The target is the phage head-tail adaptor from Enterobacterales.

Target sequence: MRAGALRYRIKLYRPVISRDESGTEIVTVDYVTTVWAKAEALSHRKIRTADQQPVIEVQQFTVRPRADITINWLVEHQGRFFTVRTVDRNRPDRAIITTEADVQHDRV

Starting nanobody binder, numbered sequentially along the chain: QLQLVESGGGLVQAGGSMRLSCAASRNTSAYVMGWHRQAPGKQRELVAKIFLDVPRYADSVKGRFTISRDNTKNTVYLQMNSLKVEDTAVYYCAAKDLLTGESYWGQGTQVTVSS

A model of the two together, with the target as the first chain:
């Protein structure tokens, strides 16, 4: 994979699941690292015909190979947070991370 | 179940300031915390949100409102400065679990800005 294709810095976060003193599940999010990535929008939204339209933004990030990223990790890109839905490692020189953001929180 | 309780609303004159608080029943570090508002006859709209101390704002409040979080108190704040009559609304605290997509809402606090 050509190094020049990786033009953006993205931050990677891992969810950590634990329990509090009452036994209630707590999810926290740990910063792991910042890496160079290619960022591509695959679809800019899904539109439904109803008055209330959930909109999903699908963003794909290509990074150098790494084994640790899994489903439900988070990617921070340009101040926005995306949830990892798939990781494709079929090519040995890269990892392709498909992510989603629910833009319903961004609607005004 | 995450429970959210808003406080700090009331009556304020235009140009004034007010701070809203949202107390959460447990740790919220994995949630997007936010404030929404609903004015009479209008749809509810996002005002501000914060995740991992990265805030984002609606254009209509940018520069006037500040969202912040105190994780030791499980509390989220909305500082509202330079208030306008148009800011009159019921303000709701919200939390969204980014992993499950589930949302939790407070009961709201009224903010009234008089001219």
């Amino acid at each position: 994979m050509r190094a020049g294709a990786l033009r953006y810095r993205i931050k990677l976060y891992r969810p950590v699941i634990s329990r509090d003193e009452s036994g209630t599940e707590i999810v926290t999010v740990d910063y792991v690292t910042t890496v160079w990535a290619k960022a591509e929008a695959l679809s800019h939204r899904k539109i439904r015909t109803a008055d209330q339209q959930p909109v999903i933004e699908v963003q794909q990030f290509t990074v150098r190979p790494r084994a640790d990223i899994t489903i439900n990790w988070l990617v921070e890109h340009q101040g926005r947070f995306f949830t990892v839905r798939t990781v494709d490692r079929n090519r040995p020189d890269r990892a392709i991370i498909t992510t989603e953001a629910d833009v319903q929180h961004d609607r005004v | 179940q995450l429970q959210l309780v808003e406080s700090g609303g009331g009556l304020v004159q235009a140009g004034g300031s007010m701070r809203l608080s949202c107390a959460a029943s447990r740790n919220t570090s994995a949630y997007v915390m936010g404030w929404h508002r609903q004015a009479p006859g209008k749809q509810r709209e996002l005002v501000a949100k914060i995740f991992l101390d990265v805030p984002r704002y609606a254009d209509s409040v940018k520069g006037r409102f500040t969202i912040s979080r105190d994780n030791t108190k499980n509390t989220v704040y909305l500082q509202m400065n330079s208030l306008k009559v148009e800011d009159t609304a019921v303000y709701y605290c919200a939390a969204k679990d980014l992993l499950t997509g589930e949302s939790y809402w407070g009961q709201g606090t009224q903010v009234t800005v008089s001219s």

Every structure and outcome here is computed rather than measured, so all statements about binding are predictions.

## Design 1: Positions 98 and 99

What happens on changing leucine 98 to methionine and leucine 99 to isoleucine in the binder's CDR3? The design scores above the start and becomes the parent sequence, on which later designs build until one surpasses it.

Met98 keeps leucine's contact with target Leu74 and backbone hydrogen bond to Thr83, and also reaches Phe81. Ile99 stays against target Asn72 and adds a backbone hydrogen bond to Arg85. Either substitution could supply the gain.

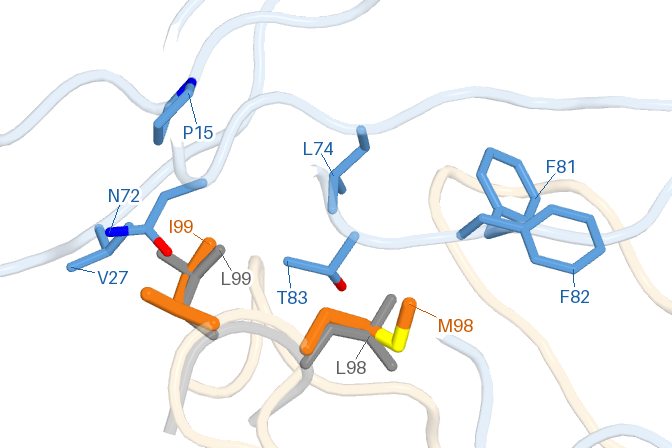
Leucine 98 to methionine and leucine 99 to isoleucine near target Asn72, Leu74, Phe81 and Thr83, with old side chains gray, new ones orange and target residues blue. Each close-up shows one of several predicted models, with close polar atoms joined by dashes; the text follows the consensus of the predictions, so the two can differ.

## Design 2: Positions 29 and 52

How does the binder fare with serine 29 to arginine in CDR1 and leucine 52 to isoleucine in CDR2? The pair is computed to be unfavorable.

Arg29 trades serine's packing against target Thr28 for a hydrogen bond to the target's Val29 backbone. Ile52 touches target Tyr13, Val29 and Phe81, as leucine does. The cost may lie in the lost packing or in isoleucine's different branching.

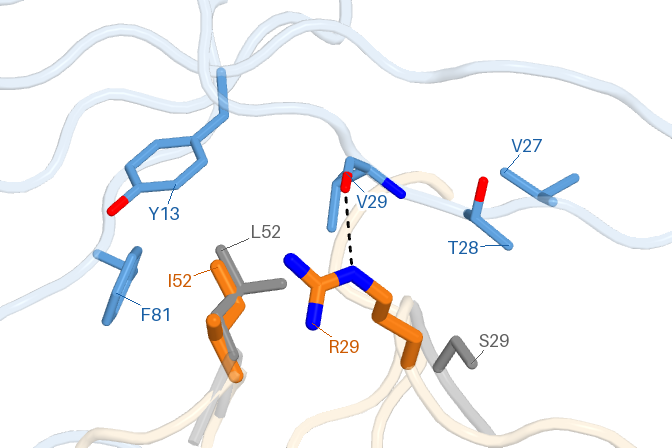
Serine 29 to arginine and leucine 52 to isoleucine, with target Tyr13, Thr28, Val29 and Phe81.

## Design 3: Position 51

What does phenylalanine 51 to leucine do in CDR2? This design scores below the parent sequence.

The ring touches target Leu74 and Phe81, while the smaller leucine reaches only Phe81. Binder Lys49 also loses packing and a hydrogen bond with target Asp106, and binder Arg56 leaves target Val108, so the cost may be partly indirect.

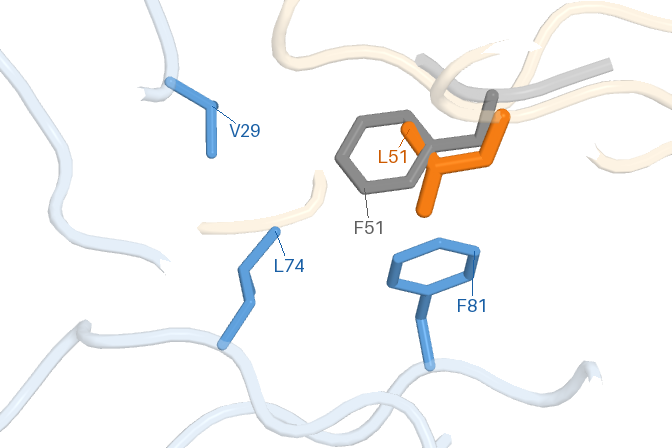
Phenylalanine 51 to leucine beside target Val29, Leu74 and Phe81.

## Design 4: Positions 49 and 94

What follows from lysine 49 to valine in CDR2 with alanine 94 to glutamine in CDR3? The result scores far below the parent sequence, and the binder cannot be placed reliably.

Lys49 forms a salt bridge with target Asp106 and hydrogen bonds to the backbone of His105 and Asp106, which a valine side chain cannot supply. Ala94 has no consistent target contact, but a bulkier glutamine could contribute by disturbing the binder itself.

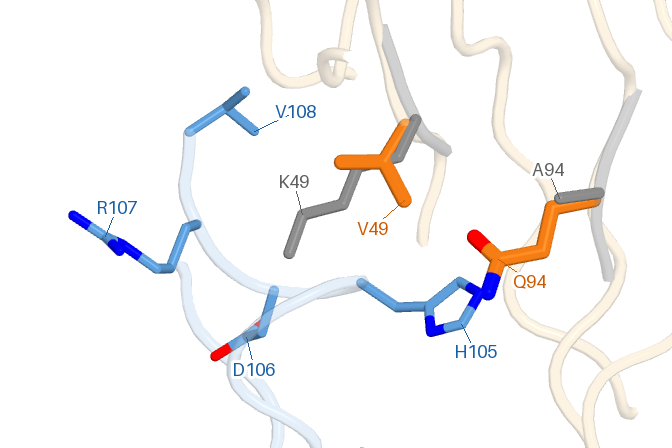
Lysine 49 to valine and alanine 94 to glutamine, overlaid on the parent's pose near target His105, Asp106 and Val108.

## Design 5: Positions 51 and 52

How do phenylalanine 51 to isoleucine and leucine 52 to isoleucine work together? They are computed to be unfavorable.

Ile51 keeps target Phe81 but loses Leu74, while Ile52 retains leucine's partners. Binder Met98 also loses contact with target Phe81, suggesting that the adjacent beta-branched side chains fit this hydrophobic patch less well.

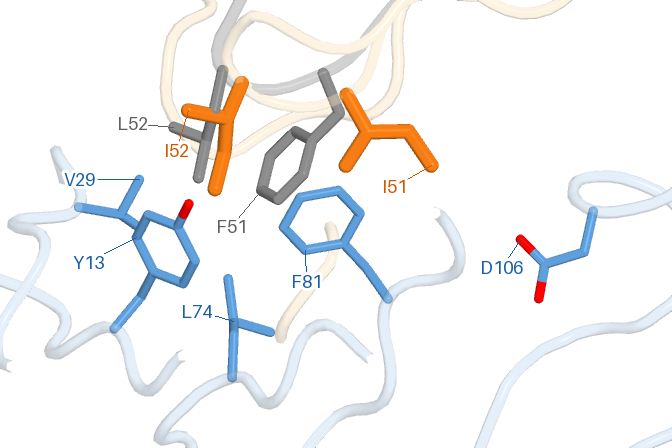
Phenylalanine 51 to isoleucine and leucine 52 to isoleucine, with target Tyr13, Val29, Leu74 and Phe81.

## Design 6: Position 51

And phenylalanine 51 to isoleucine alone? It also scores below the parent sequence.

Ile51 again touches target Phe81 without Leu74, and binder Arg56 loses its contact with target Val108. This substitution therefore carries a cost even with binder Leu52 intact.

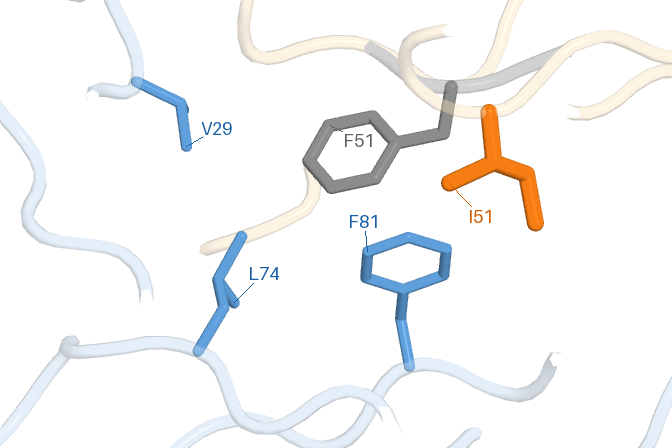
Phenylalanine 51 to isoleucine near target Val29, Leu74 and Phe81.

## Design 7: Positions 51 and 96

What if phenylalanine 51 to isoleucine accompanies lysine 96 to arginine in CDR3? The combination is computed to be unfavorable.

Arg96 preserves lysine's packing against target Asp102 and His105 and makes a salt bridge with Asp102. However, position 51 loses target Leu74, and binder Met98 loses target Phe81. Since Ile51 is unfavorable alone, arginine's own effect cannot be judged here.

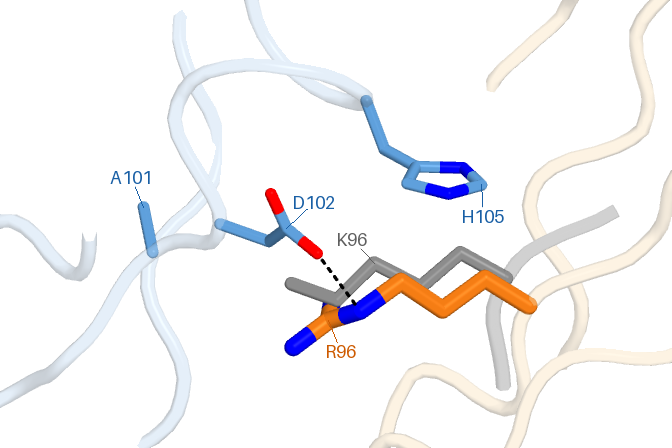
Lysine 96 to arginine beside target Ala101, Asp102 and His105.

## Design 8: Positions 29 and 51

Where do serine 29 to glycine and phenylalanine 51 to proline leave the design? It scores below the parent sequence.

Gly29 only grazes target Thr28, where serine packs, and Pro51 retains just target Phe81. Binder Ala30 gains a backbone hydrogen bond with target Val27, but binder Lys49 loses its salt bridge to target Asp106. Both substitutions alter backbone flexibility, which may reshape the loops.

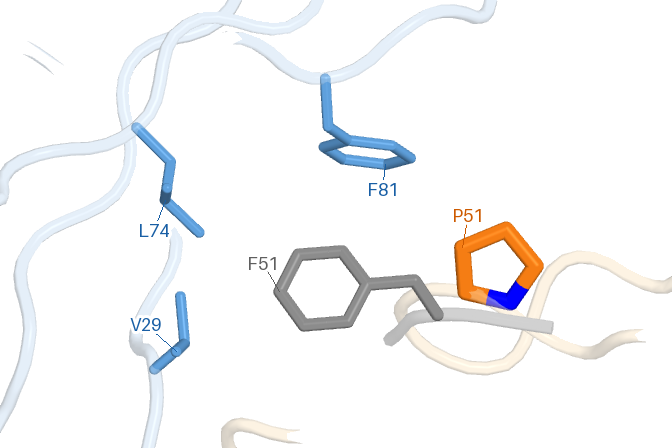
Phenylalanine 51 to proline near target Val29, Leu74 and Phe81.

## Design 9: Positions 32 and 51

What comes of valine 32 to alanine in CDR1 with phenylalanine 51 to threonine? The pair is computed to be favorable, and both enter the parent sequence.

Neither residue at 32 contacts the target consistently. Thr51 keeps target Phe81 and loses Leu74, like the earlier replacements, so that loss alone cannot decide the outcome. Binder Val54 and Arg56 gain contacts with target Gly79 and Arg80, respectively, although binder Lys49 loses a hydrogen bond to target Asp106. The smaller residues may let CDR2 settle differently, but neither can be credited separately.

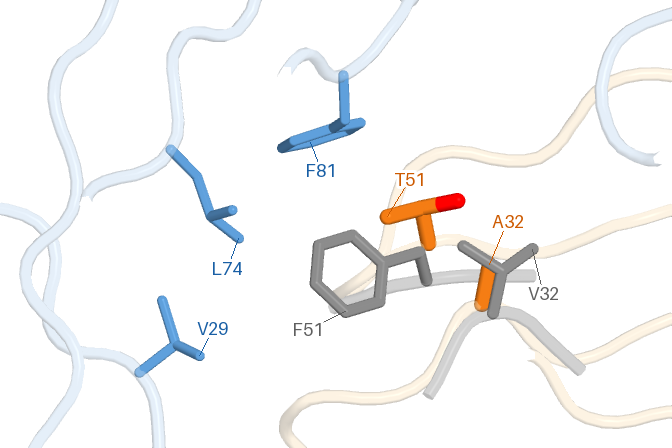
Valine 32 to alanine and phenylalanine 51 to threonine, with target Val29, Leu74 and Phe81.

## Design 10: Position 57

What is the effect of tyrosine 57 to arginine in CDR2? The design scores about level with the parent sequence, which keeps its tyrosine.

Both side chains merely brush target Val108, probably too lightly for their chemistry to matter.

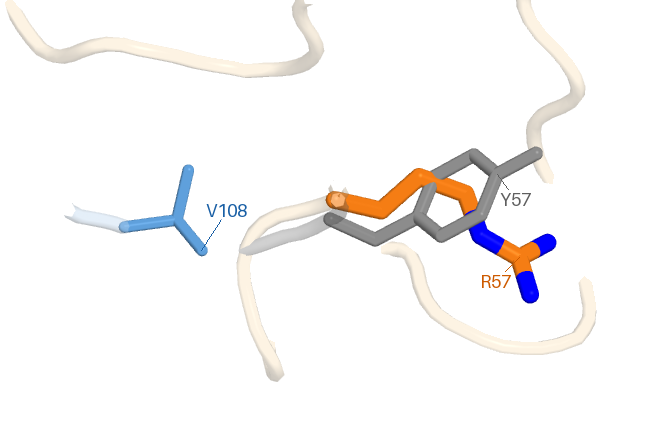
Tyrosine 57 to arginine beside target Val108.

## Design 11: Position 29

How does serine 29 to tyrosine fare? It is computed to be strongly unfavorable.

Serine rests against target Thr28, whereas tyrosine gives up that contact and only skims target Val29. The ring may be too large to sit close to this strand.

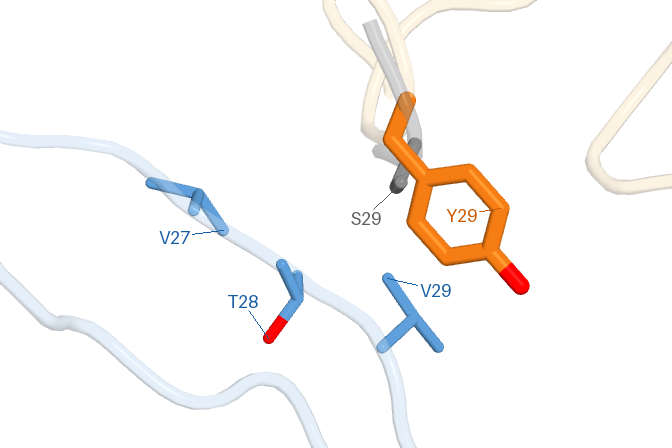
Serine 29 to tyrosine near target Val27, Thr28 and Val29.

## Design 12: Position 52

What about leucine 52 to tryptophan? This substitution scores far below the parent sequence.

Leucine sits among target Tyr13, Val29 and Phe81, but with tryptophan no dependable binding arrangement emerges. A plausible inference is that this hydrophobic site lacks room for the double ring.

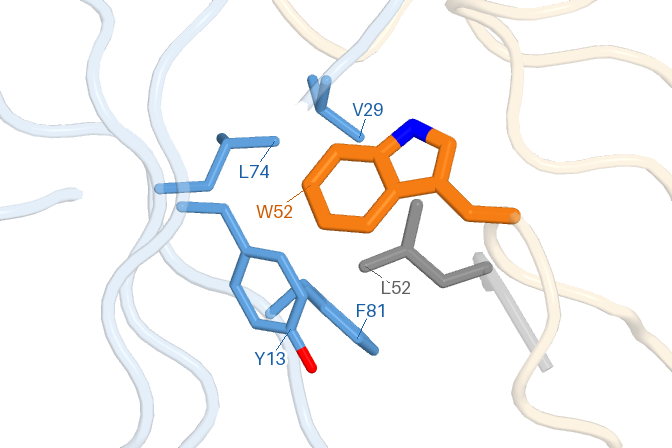
Leucine 52 to tryptophan, with target Tyr13, Val29, Leu74 and Phe81.

## Design 13: Positions 49 and 99

How do lysine 49 to asparagine and isoleucine 99 to leucine affect the design? They are computed to be strongly unfavorable, leaving the binder's placement uncertain.

Short, neutral asparagine cannot reproduce lysine's salt bridge to target Asp106. Ile99 contacts target Asn72 and Arg85, but leucine is accommodated there in the starting design. Suspicion therefore falls mainly on position 49, though it is not tested alone.

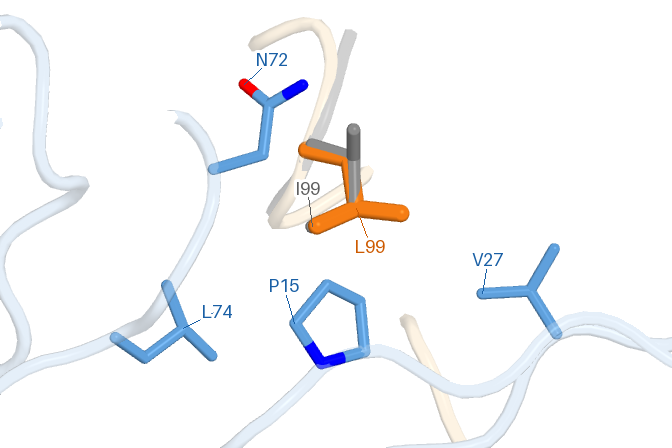
Isoleucine 99 to leucine near target Pro15, Val27, Asn72 and Leu74.

## Design 14: Positions 56 and 98

What results from arginine 56 to phenylalanine in CDR2 with methionine 98 to phenylalanine? The design scores far below the parent sequence.

Arg56 lies against target Arg80 despite their like charges, while Phe56 finds no lasting partner. Phe98 keeps methionine's contacts with target Leu74 and Thr83. The binder shifts, gaining some contacts but losing others at target Thr28, His105 and Val108, perhaps to accommodate one or both rings.

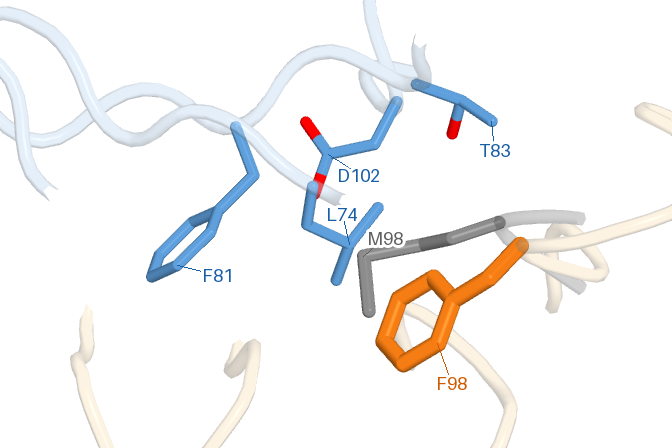
Methionine 98 to phenylalanine beside target Leu74, Phe81, Thr83 and Asp102.

## Design 15: Positions 51 and 103

What happens with threonine 51 to isoleucine and, in CDR3, serine 103 to threonine? Together they are computed to be unfavorable.

Position 51 still touches target Phe81, but Thr103 lacks serine's hydrogen bond to target His105, and binder Leu46 loses target Val108. Either substitution could be responsible.

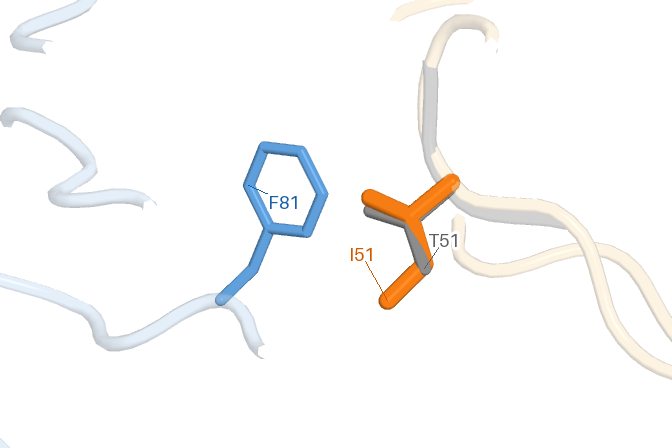
Threonine 51 to isoleucine beside target Phe81.

## Design 16: Positions 26 and 30

How does CDR1 respond to arginine 26 to tyrosine and alanine 30 to asparagine? This design scores far below the parent sequence.

Position 26 loses a faint contact with target Thr24, and Asn30 meets target Val27 as alanine does. Binder Asn27 no longer rests on target Ile26. These modest differences do not fully explain so large a drop.

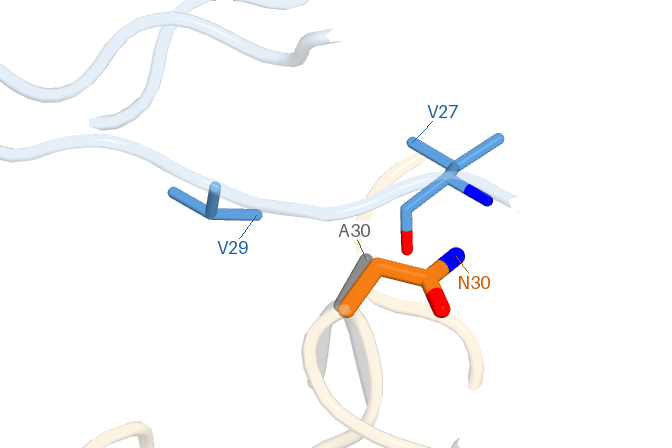
Alanine 30 to asparagine near target Val27 and Val29.

## Design 17: Position 96

What does lysine 96 to arginine do alone? It scores above the parent sequence and is carried forward.

Both residues lie against target Asp102 and His105 and form a salt bridge with Asp102. In the binder's framework, Leu46 gains target Asp106 and Trp105 gains target Gln104. Arginine's broader charged group may improve the seating enough to offset its proximity to positive target Arg85 and the lost hydrogen bond from binder Lys49 to target His105.

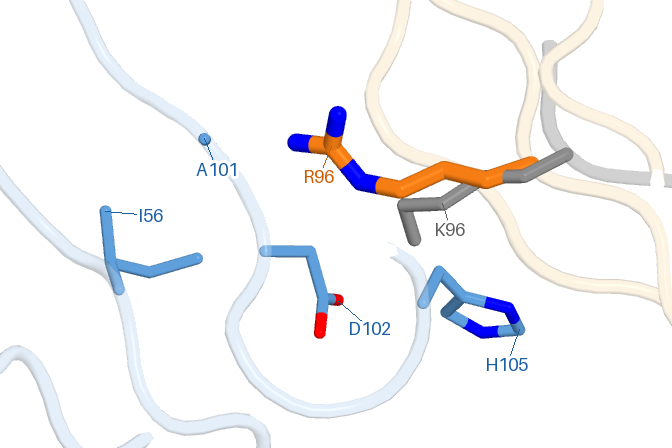
Lysine 96 to arginine, with target Ile56, Ala101, Asp102 and His105.

## Design 18: Position 98

Where does methionine 98 to lysine lead? It is computed to be strongly unfavorable.

Lys98 keeps methionine's contacts with target Leu74, Phe81 and Thr83, adding a hydrogen bond to the Phe81 backbone and a salt bridge with Asp106. Yet the framework contacts just gained disappear. Placing a charge against a hydrophobic patch may cost more than the new polar bonds repay.

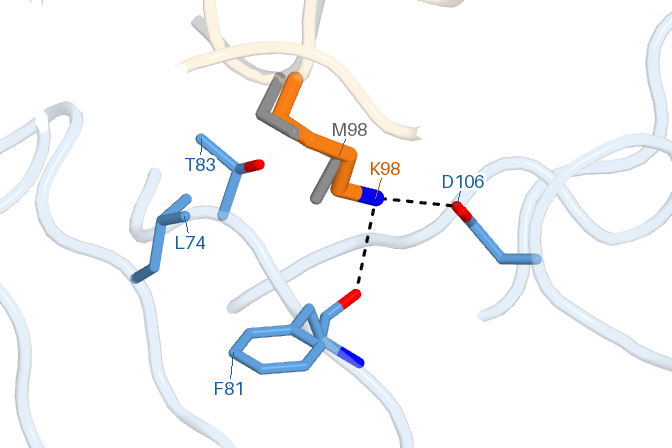
Methionine 98 to lysine near target Leu74, Phe81, Thr83 and Asp106.

## What the predictions favor

Design 17 is the best overall and scores far above the start, carrying Ala32, Thr51, Arg96, Met98 and Ile99 in a confidently predicted interface.

Final sequence: QLQLVESGGGLVQAGGSMRLSCAASRNTSAYAMGWHRQAPGKQRELVAKITLDVPRYADSVKGRFTISRDNTKNTVYLQMNSLKVEDTAVYYCAARDMITGESYWGQGTQVTVSS

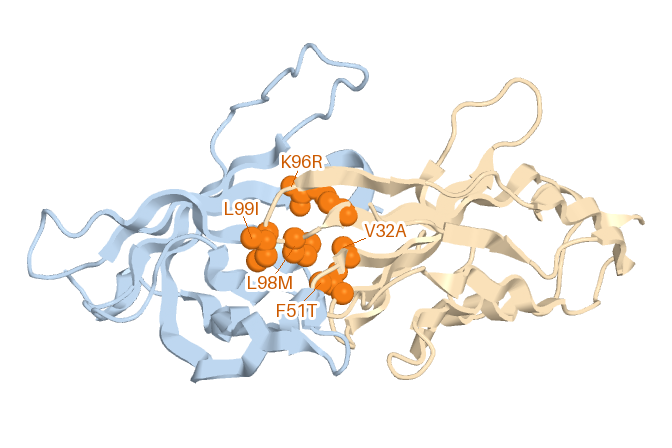
The final complex, with the target pale blue, the binder pale orange and side chains that differ from the start as orange spheres.

Against the target's hydrophobic surface of Tyr13, Val29, Leu74 and Phe81, the predictions favor medium-sized nonpolar side chains, binder Leu52 and Met98. Met98 and Ile99 also make backbone hydrogen bonds to target Thr83 and Arg85. Binder Thr51 is favored together with Ala32, whereas leucine or isoleucine at 51 scores below phenylalanine.

The target's acidic residues are best met by long, positive side chains, with binder Lys49 at target Asp106 and binder Arg96 at target Asp102. Small CDR1 residues, Ser29 and Ala30, appear to suit the target strand around Val27 and Thr28.

In the binder, the predictions argue against bulky rings at 29 or 52 and lysine at 98. On the evidence of paired substitutions only, they also discourage removing the charge at 49.